The target is a cupin type-2 domain-containing protein.

Target sequence: MLLDNKTGTLEIVDIMPGAEMKVVRESPTLTIVRFKAGSGEPAHHHSFGHDVMVMKGRKRVWNLGKKESYELGEGDYLYTPAGDVHRVKYFEDTEFFIRWDGDWDIVLDEDLETARSEADRELGLGEGGGSK

Starting binder: MDETVYDIAIAIAEELGAKNLREIALKNKEEYESLPPLEAVLVLSDLIVYVMAGGQKGHSKENRKRLLALFKRYYEAFNREEEERLRREAAAQ

Backbone model:
């Protein structure tokens, strides 16, 4: 084997409203994440960088420090460095994996309600916007 | 009959000229052709990151699609195995 394939807990972790996460490997950490359409993640950062590949759905990620945003659909890839503050909006039910440079965590930099309103405003969406 | 982890690992190694990946795939051919679903998901995720990260030159959109399709197939198979295991555990209660 190229890597140690020790499995994770396989328990579903409720990381925030509208989301499920499953840890499928613990070293290096691999998680599979689902968000419901219309969900958003407030500005947050992580202790470790991570690779994302979208398996289904569509989302937009804002990297607030770089003042860039990326739209990710099926097969799209993004790496987010440790400490980079970012927001996310999910337009559809979206499923993706994350391979972490270390362990997973979430450090909030703003409250959830404010983030969802601001993301919708930037996209020209009203309150409750999301997947069509 | 179906594409295996070995098949895509070899295709990527040849496309990228990645001699180390090719040697690993050849050495582990039998294992890569018969991986249980979760183990396949883990190897494929690492292969996806290898291809996508670090500016690997020459990878094609076709190989990216093949990787994603194979990952999803094994992930769905893993989910089916987990659902069956949970049903058996519930029935034994």
């Amino acid at each position: 084997m190229l890597l140690d394939n020790k499995t994770g807990t396989l328990e579903i972790v409720d990381i925030m409203p509208g989301a499920e996460m499953k840890v499928v490997r613990e070293s290096p950490t691999l998680t599979i994440v689902r968000f419901k359409a219309g969900s958003g993640e407030p500005a947050h950062h992580h202790s470790f960088g991570h690779d994302v590949m979208v398996m289904k759905g569509r989302k937009r990620v804002w990297n607030l420090g770089k003042k860039e945003s990326y739209e990710l659909g099926e097969g799209d890839y993004l790496y987010t460095p440790a400490g980079d503050v970012h927001r996310v909006k999910y337009f559809e039910d979206t499923e993706f994996f994350i391979r972490w440079d270390g362990d997973w965590d979430i450090v909030l930099d703003e409250d959830l309600e404010t983030a969802r309103s601001e993301a919708d405003r930037e996209l020209g969406l009203g309150e409750g916007g999301g997947s069509k | 009959m179906d594409e295996t982890v070995y098949d895509i690992a070899i295709a990527i190694a040849e496309e990228l000229g990645a001699k180390n990946l090719r040697e690993i795939a050849l050495k582990n051919k039998e294992e890569y052709e018969s991986l249980p679903p979760l183990e396949a998901v883990l190897v494929l995720s690492d292969l996806i990151v290898y291809v996508m990260a670090g500016g690997q030159k020459g990878h094609s959109k076709e190989n990216r699609k093949r990787l994603l399709a194979l990952f999803k197939r094994y992930y769905e198979a893993f989910n089916r195995e987990e659902e069956e295991r949970l049903r058996r555990e519930a029935a034994a209660q």

All structures and outcomes here were computed, and none was measured in the lab.

## Step 1: Ala53→Gly and Glu82→Asp

In the model, Ala53→Gly and Glu82→Asp made the binder stickier toward the target. On helix 4, Glu82 had only grazed target Leu10, whereas the shorter Asp formed a salt bridge with target Lys22. Position 53, on helix 3, stayed marginal beside target Tyr77. The new charge pair is a plausible cause, though neither mutation was tested alone. Both were carried forward in the current lead.

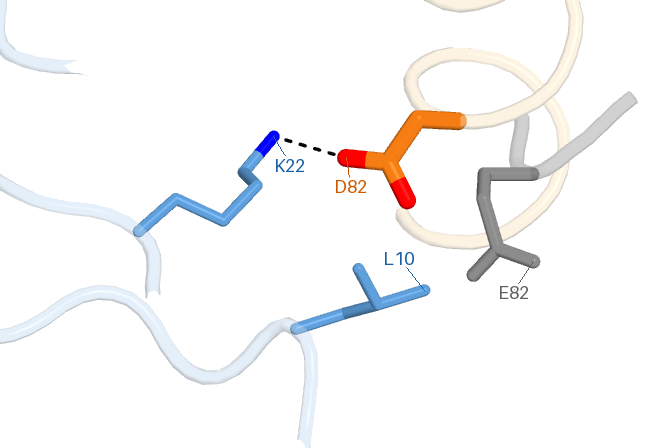
Glu82→Asp near target Leu10 and Lys22, with the old side chain gray, the new one orange and target residues blue. Only one of the repeated predictions is pictured each time, with dashes for its possible hydrogen bonds; the text counts only contacts that most of the models share.

## Step 2: Leu38→Gly and Ile48→Val

The prediction for Leu38→Gly with Ile48→Val was a large setback. Both trimmed helix 3. Leu38 had rested against target Thr7, while Gly made no lasting contact; Val48 still reached target Met53 and Phe97, as Ile had. Lost packing and glycine's poor helix propensity may both have mattered. The pair was dropped.

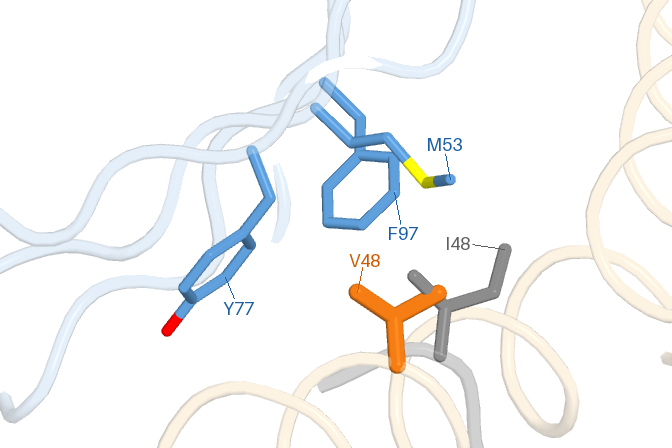
Ile48→Val beside target Met53, Tyr77 and Phe97.

## Step 3: Leu35→Glu and Leu86→Val

Against the current lead, Leu35→Glu and Leu86→Val sharply lowered predicted affinity and were discarded. Leu35, in a loop, had lain against target Leu3, while Leu86 on helix 4 only brushed target Ile12 and Lys22. The variant could not be placed reliably, so a penalty for putting charge beside a leucine remains a guess.

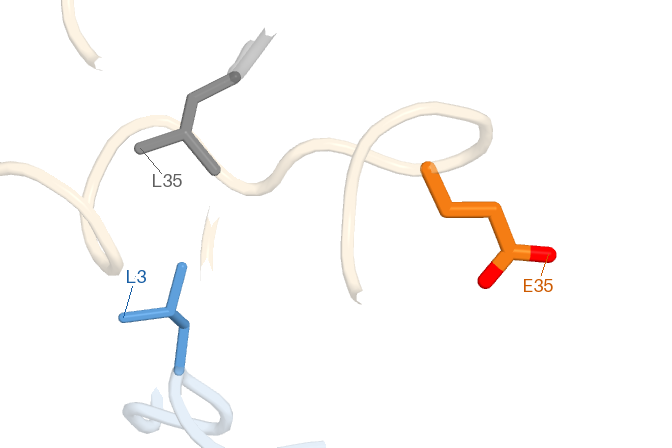
Leu35→Glu near target Leu3, with the variant laid onto the earlier design's pose.

## Step 4: Tyr32→Phe and Arg85→Leu

Honestly, the Tyr32→Phe, Arg85→Leu mutant looked like a wash in the prediction. Binder loop residue 32 traded target Met1 for Leu2 and Leu3. On helix 4, Arg85 had touched target Leu10 and hydrogen-bonded to its backbone, and Leu did neither. Gains at the target's N-terminus may have offset that loss. The current lead stayed.

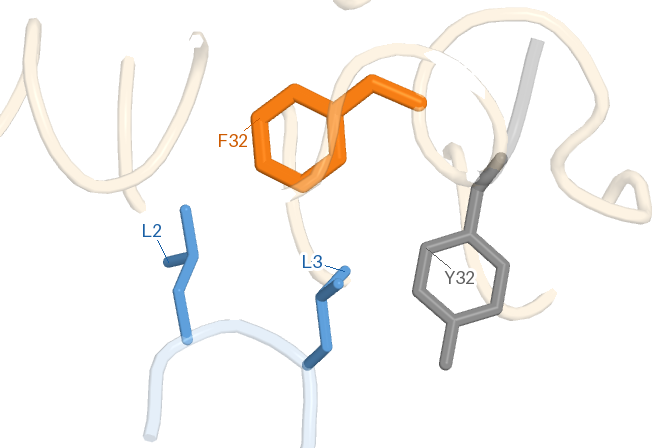
Tyr32→Phe near target Leu2 and Leu3, with the old binder laid onto the new pose.

## Step 5: Ile48→Tyr and Asp82→Phe

Ile48→Tyr and Asp82→Phe left the modelled binder far less sticky. Tyr48 kept target Met53 and hydrogen-bonded to the backbone of target Gly75, but lost target Phe97. Phe82 still leaned on target Lys22 without being able to pair with its charge. The pose shifted, suggesting that the added bulk fitted poorly, and neither mutation was kept.

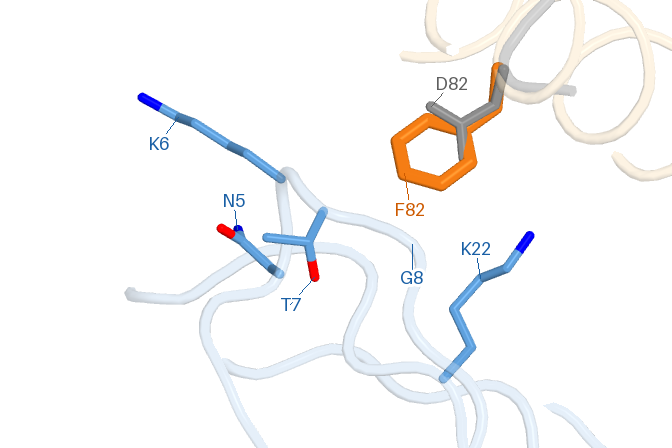
Asp82→Phe with target Asn5, Lys6, Thr7, Gly8 and Lys22, the old binder laid onto the new pose.

## Step 6: Gly53→Phe and Leu68→Ala

Gly53→Phe with Leu68→Ala amounted to a major computed setback and was rejected. The new ring at binder position 53 found no stable partner. On helix 4, Leu68 had nestled against target Met53, which Ala failed to reach, and binder Phe71 lost that methionine too. Uncovering this hydrophobic patch probably contributed.

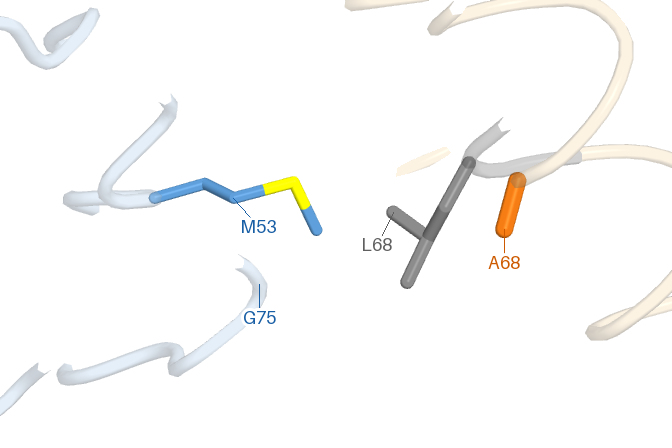
Leu68→Ala beside target Met53 and Gly75.

## Step 7: Asp46→Val and Leu68→Glu

Relative to the current lead, Asp46→Val and Leu68→Glu cut expected affinity steeply. Asp46 on helix 3 had formed salt bridges with target Arg25 and Arg99, and Leu68 had covered target Met53. No trustworthy pose emerged, but the chemistry suggests a double mismatch: charge removed beside arginines and added beside a methionine. Both mutations were dropped.

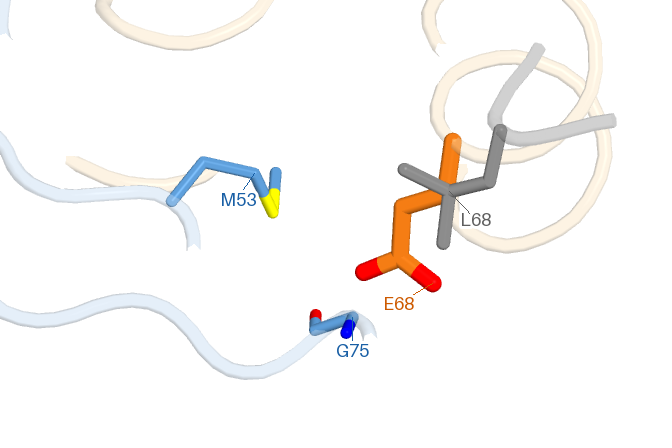
Leu68→Glu with target Met53 and Gly75.

## Step 8: Leu38→Glu and Met52→Leu

The Leu38→Glu, Met52→Leu mutant looked like a long stride backward in the model. Where Leu38 had sat against target Thr7, Glu merely skimmed target Thr7 and Val24, and the pose moved. Leu52 preserved methionine's contact with target Tyr77. As in step 2, position 38 seemed to need nonpolar bulk, although it was never changed alone. The current lead held.

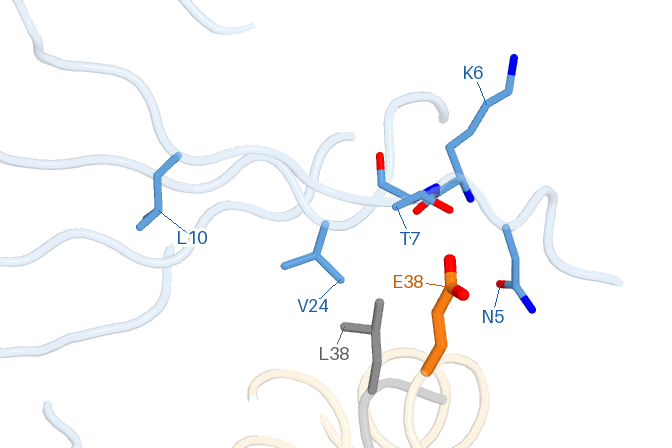
Leu38→Glu near target Asn5, Lys6, Thr7, Leu10 and Val24.

## Step 9: Leu42→Phe and Gly53→Asp

As modelled, Leu42→Phe and Gly53→Asp rendered the binder less sticky. Leu42 on helix 3 had fitted against target Val24 and Arg25; in a shifted pose, Phe met target Asn5 and Leu10 instead, with a backbone hydrogen bond to the former. Asp53 hardly reached target Arg99 and made no salt bridge. The ring may have been too large for leucine's site. Neither mutation was retained.

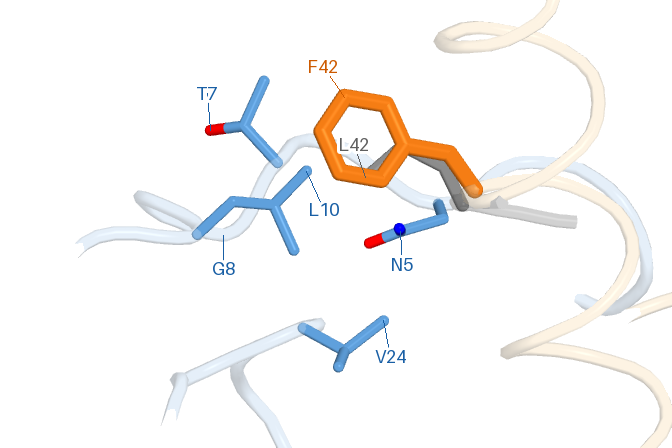
Leu42→Phe with target Asn5, Thr7, Gly8, Leu10 and Val24, the old binder laid onto the new pose.

## Step 10: Gly53→Ala and Phe78→Tyr

The computed verdict on Gly53→Ala with Phe78→Tyr was a setback. Ala53, like Gly, only grazed target Tyr77. Phe78 on helix 4 had pressed against target Leu10 and Ile32, whereas Tyr made just glancing contacts. Its hydroxyl may suit that greasy surface poorly, though undoing part of step 1 could also have cost something. The pair was set aside.

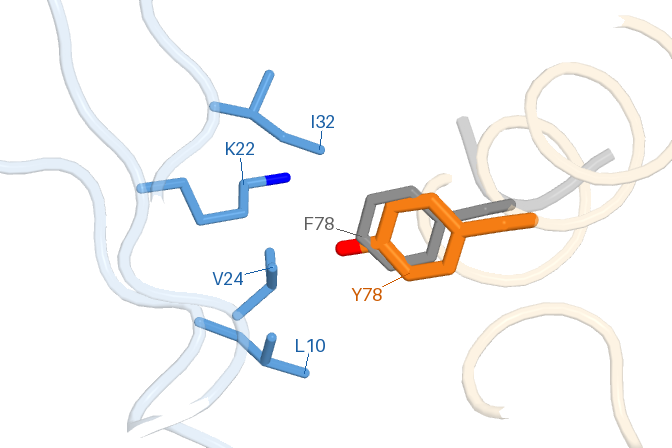
Phe78→Tyr among target Leu10, Lys22, Val24 and Ile32.

## Step 11: Tyr6→Phe and Asp46→Ser

With the current lead as baseline, Tyr6→Phe and Asp46→Ser greatly reduced predicted affinity and were discarded. On helix 1, residue 6 went from brushing target Leu3 to lying against target Leu2. Ser46 hydrogen-bonded to target Arg99, but the salt bridges to it and target Arg25 were gone. A neutral hydroxyl was apparently a poor substitute for a carboxylate.

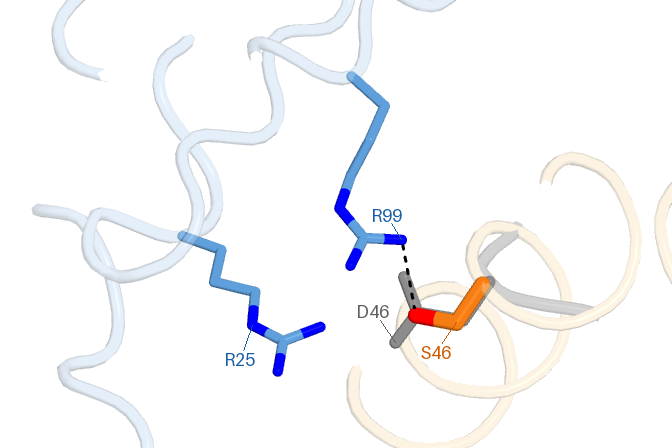
Asp46→Ser beside target Arg25 and Arg99.

## Step 12: Phe71→Leu and Lys72→Arg

Frankly, the Phe71→Leu, Lys72→Arg mutant looked like a move backward in the prediction. On helix 4, Phe71 had spanned target Met53, Met55 and Phe97, of which Leu retained only Met55. Arg72 kept lysine's salt bridge to target Glu74 and added packing there. Reduced hydrophobic coverage seems the likelier cause, and the current lead was unchanged.

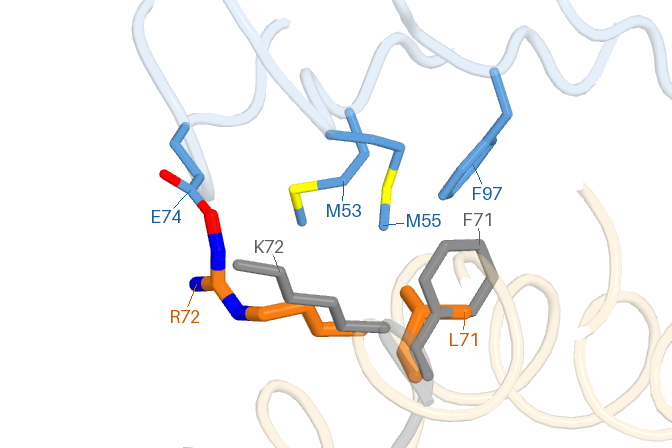
Phe71→Leu and Lys72→Arg with target Met53, Met55, Glu74 and Phe97.

## Step 13: Asp46→Tyr and Tyr75→Leu

Asp46→Tyr and Tyr75→Leu made the binder much less sticky in the calculation. Tyr46 lay against target Met1 and Arg99 but forfeited the arginine salt bridges. On helix 4, Leu75 kept tyrosine's packing against target Ile32 and Met55 while losing its hydrogen bonds to target Arg34 and Glu95. Packing alone seemed unable to replace those polar links, and the pair was dropped.

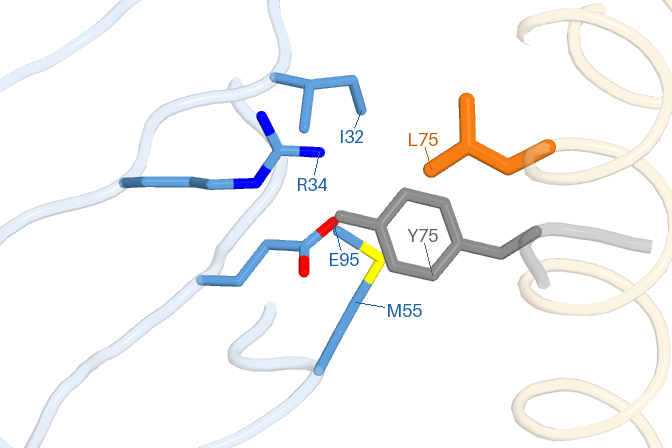
Tyr75→Leu among target Ile32, Arg34, Met55 and Glu95.

## Step 14: Leu70→Phe and Phe71→Met

Leu70→Phe with Phe71→Met came out as a predicted improvement. Binder position 70 had no persistent target contact before or after. Met71 gave up target Met53 but held target Met55 and Phe97, the latter being one that Leu71 had missed. Meanwhile, binder Tyr6, Leu21 and Ile24 gathered around target Leu3 in place of binder Leu35.

Flexible methionine may have fitted the target's sheet better, or Phe70 may have adjusted the binder's own helix packing; the local contacts do not settle it. Both mutations joined the current lead.

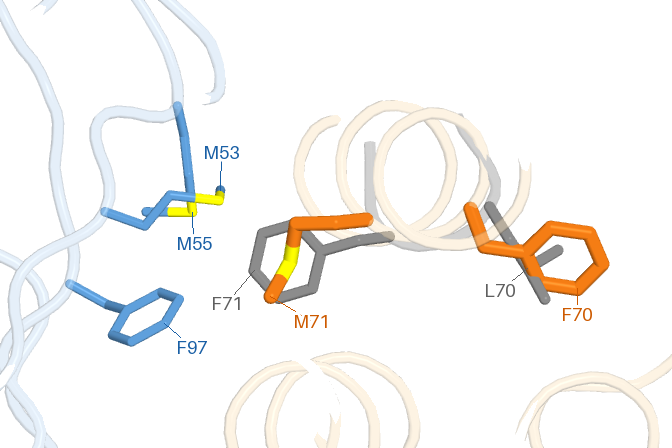
Phe71→Met and Leu70→Phe with target Met53, Met55 and Phe97.

## Step 15: Ile24→Leu and Ser45→Leu

Compared with the updated lead, Ile24→Leu and Ser45→Leu lowered computed affinity severely and were rejected. Ile24 on helix 2 had touched target Leu3, and the small Ser45 on helix 3 had tucked against target Leu30 and Phe97. Leu45 may have crowded that close approach, but there was no dependable pose to confirm it.

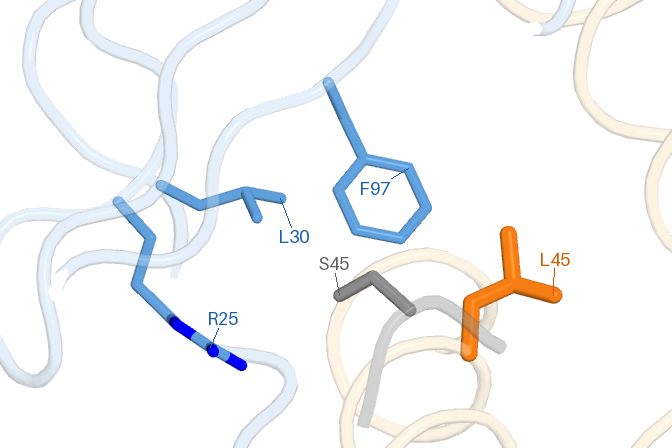
Ser45→Leu near target Arg25, Leu30 and Phe97, with the variant laid onto the earlier design's pose.

## Step 16: Met52→Val and Phe78→Val

The Met52→Val, Phe78→Val mutant looked far worse in the model and was not kept. Met52 had reached target Tyr77, and Phe78 had covered target Leu10 and Ile32. Short, β-branched valines could have lost that reach and weakened both helices, though the variant's placement was too uncertain to tell.

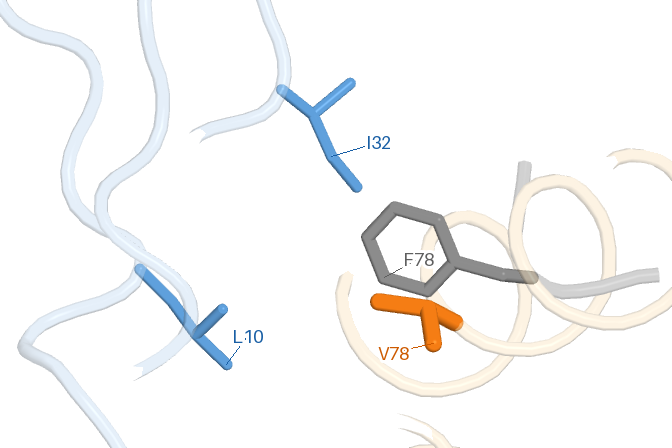
Phe78→Val with target Leu10 and Ile32.

## The resulting design

The best design came from step 14 and carried Ala53→Gly, Leu70→Phe, Phe71→Met and Glu82→Asp. Its predicted binding was far better than the starting binder's, with a confidently modelled interface.

Final binder: MDETVYDIAIAIAEELGAKNLREIALKNKEEYESLPPLEAVLVLSDLIVYVMGGGQKGHSKENRKRLLAFMKRYYEAFNREDEERLRREAAAQ

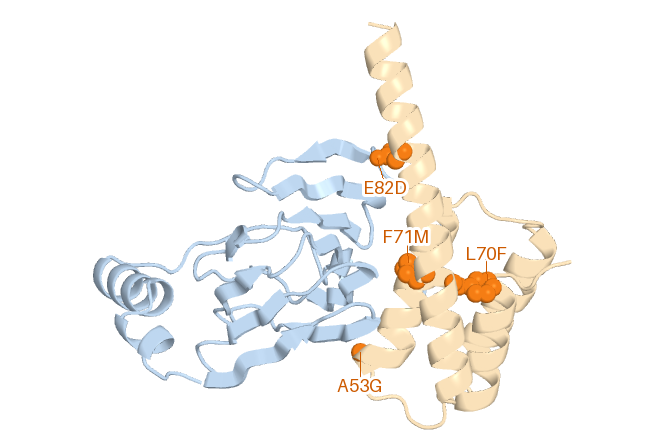
The whole final complex, with the target pale blue, the binder pale orange and side chains that differ from the start as orange spheres.

## What this target wants

The predictions favored binder helices 3 and 4 lying across the target's strands, with binder Tyr6, Leu21 and Ile24 around Leu3 of the target's N-terminal loop. Because mutations came in pairs, each preference for a single position is an inference.

At the hydrophobic center, they favored binder Ile48, Leu68 and Met71 over the patch formed by target Met53, Met55 and Phe97, with a small Ser45 alongside. Nearby, they preferred leucines at binder positions 38 and 42 against target Thr7 and Val24, and Phe78 against target Leu10 and Ile32.

Around that packing, they favored matched polar partners: binder Asp46 with target Arg25 and Arg99, binder Asp82 with target Lys22, a positive charge at binder position 72 for target Glu74, and binder Tyr75 hydrogen-bonded to target Glu95. The case for Asp46 was strongest, since every variant lacking it fared far worse.

The predictions argued against removing those charges, shrinking or charging the contacting leucines, replacing Phe78 with a smaller or more polar residue, and adding bulk at binder positions 42, 45, 48 or 53.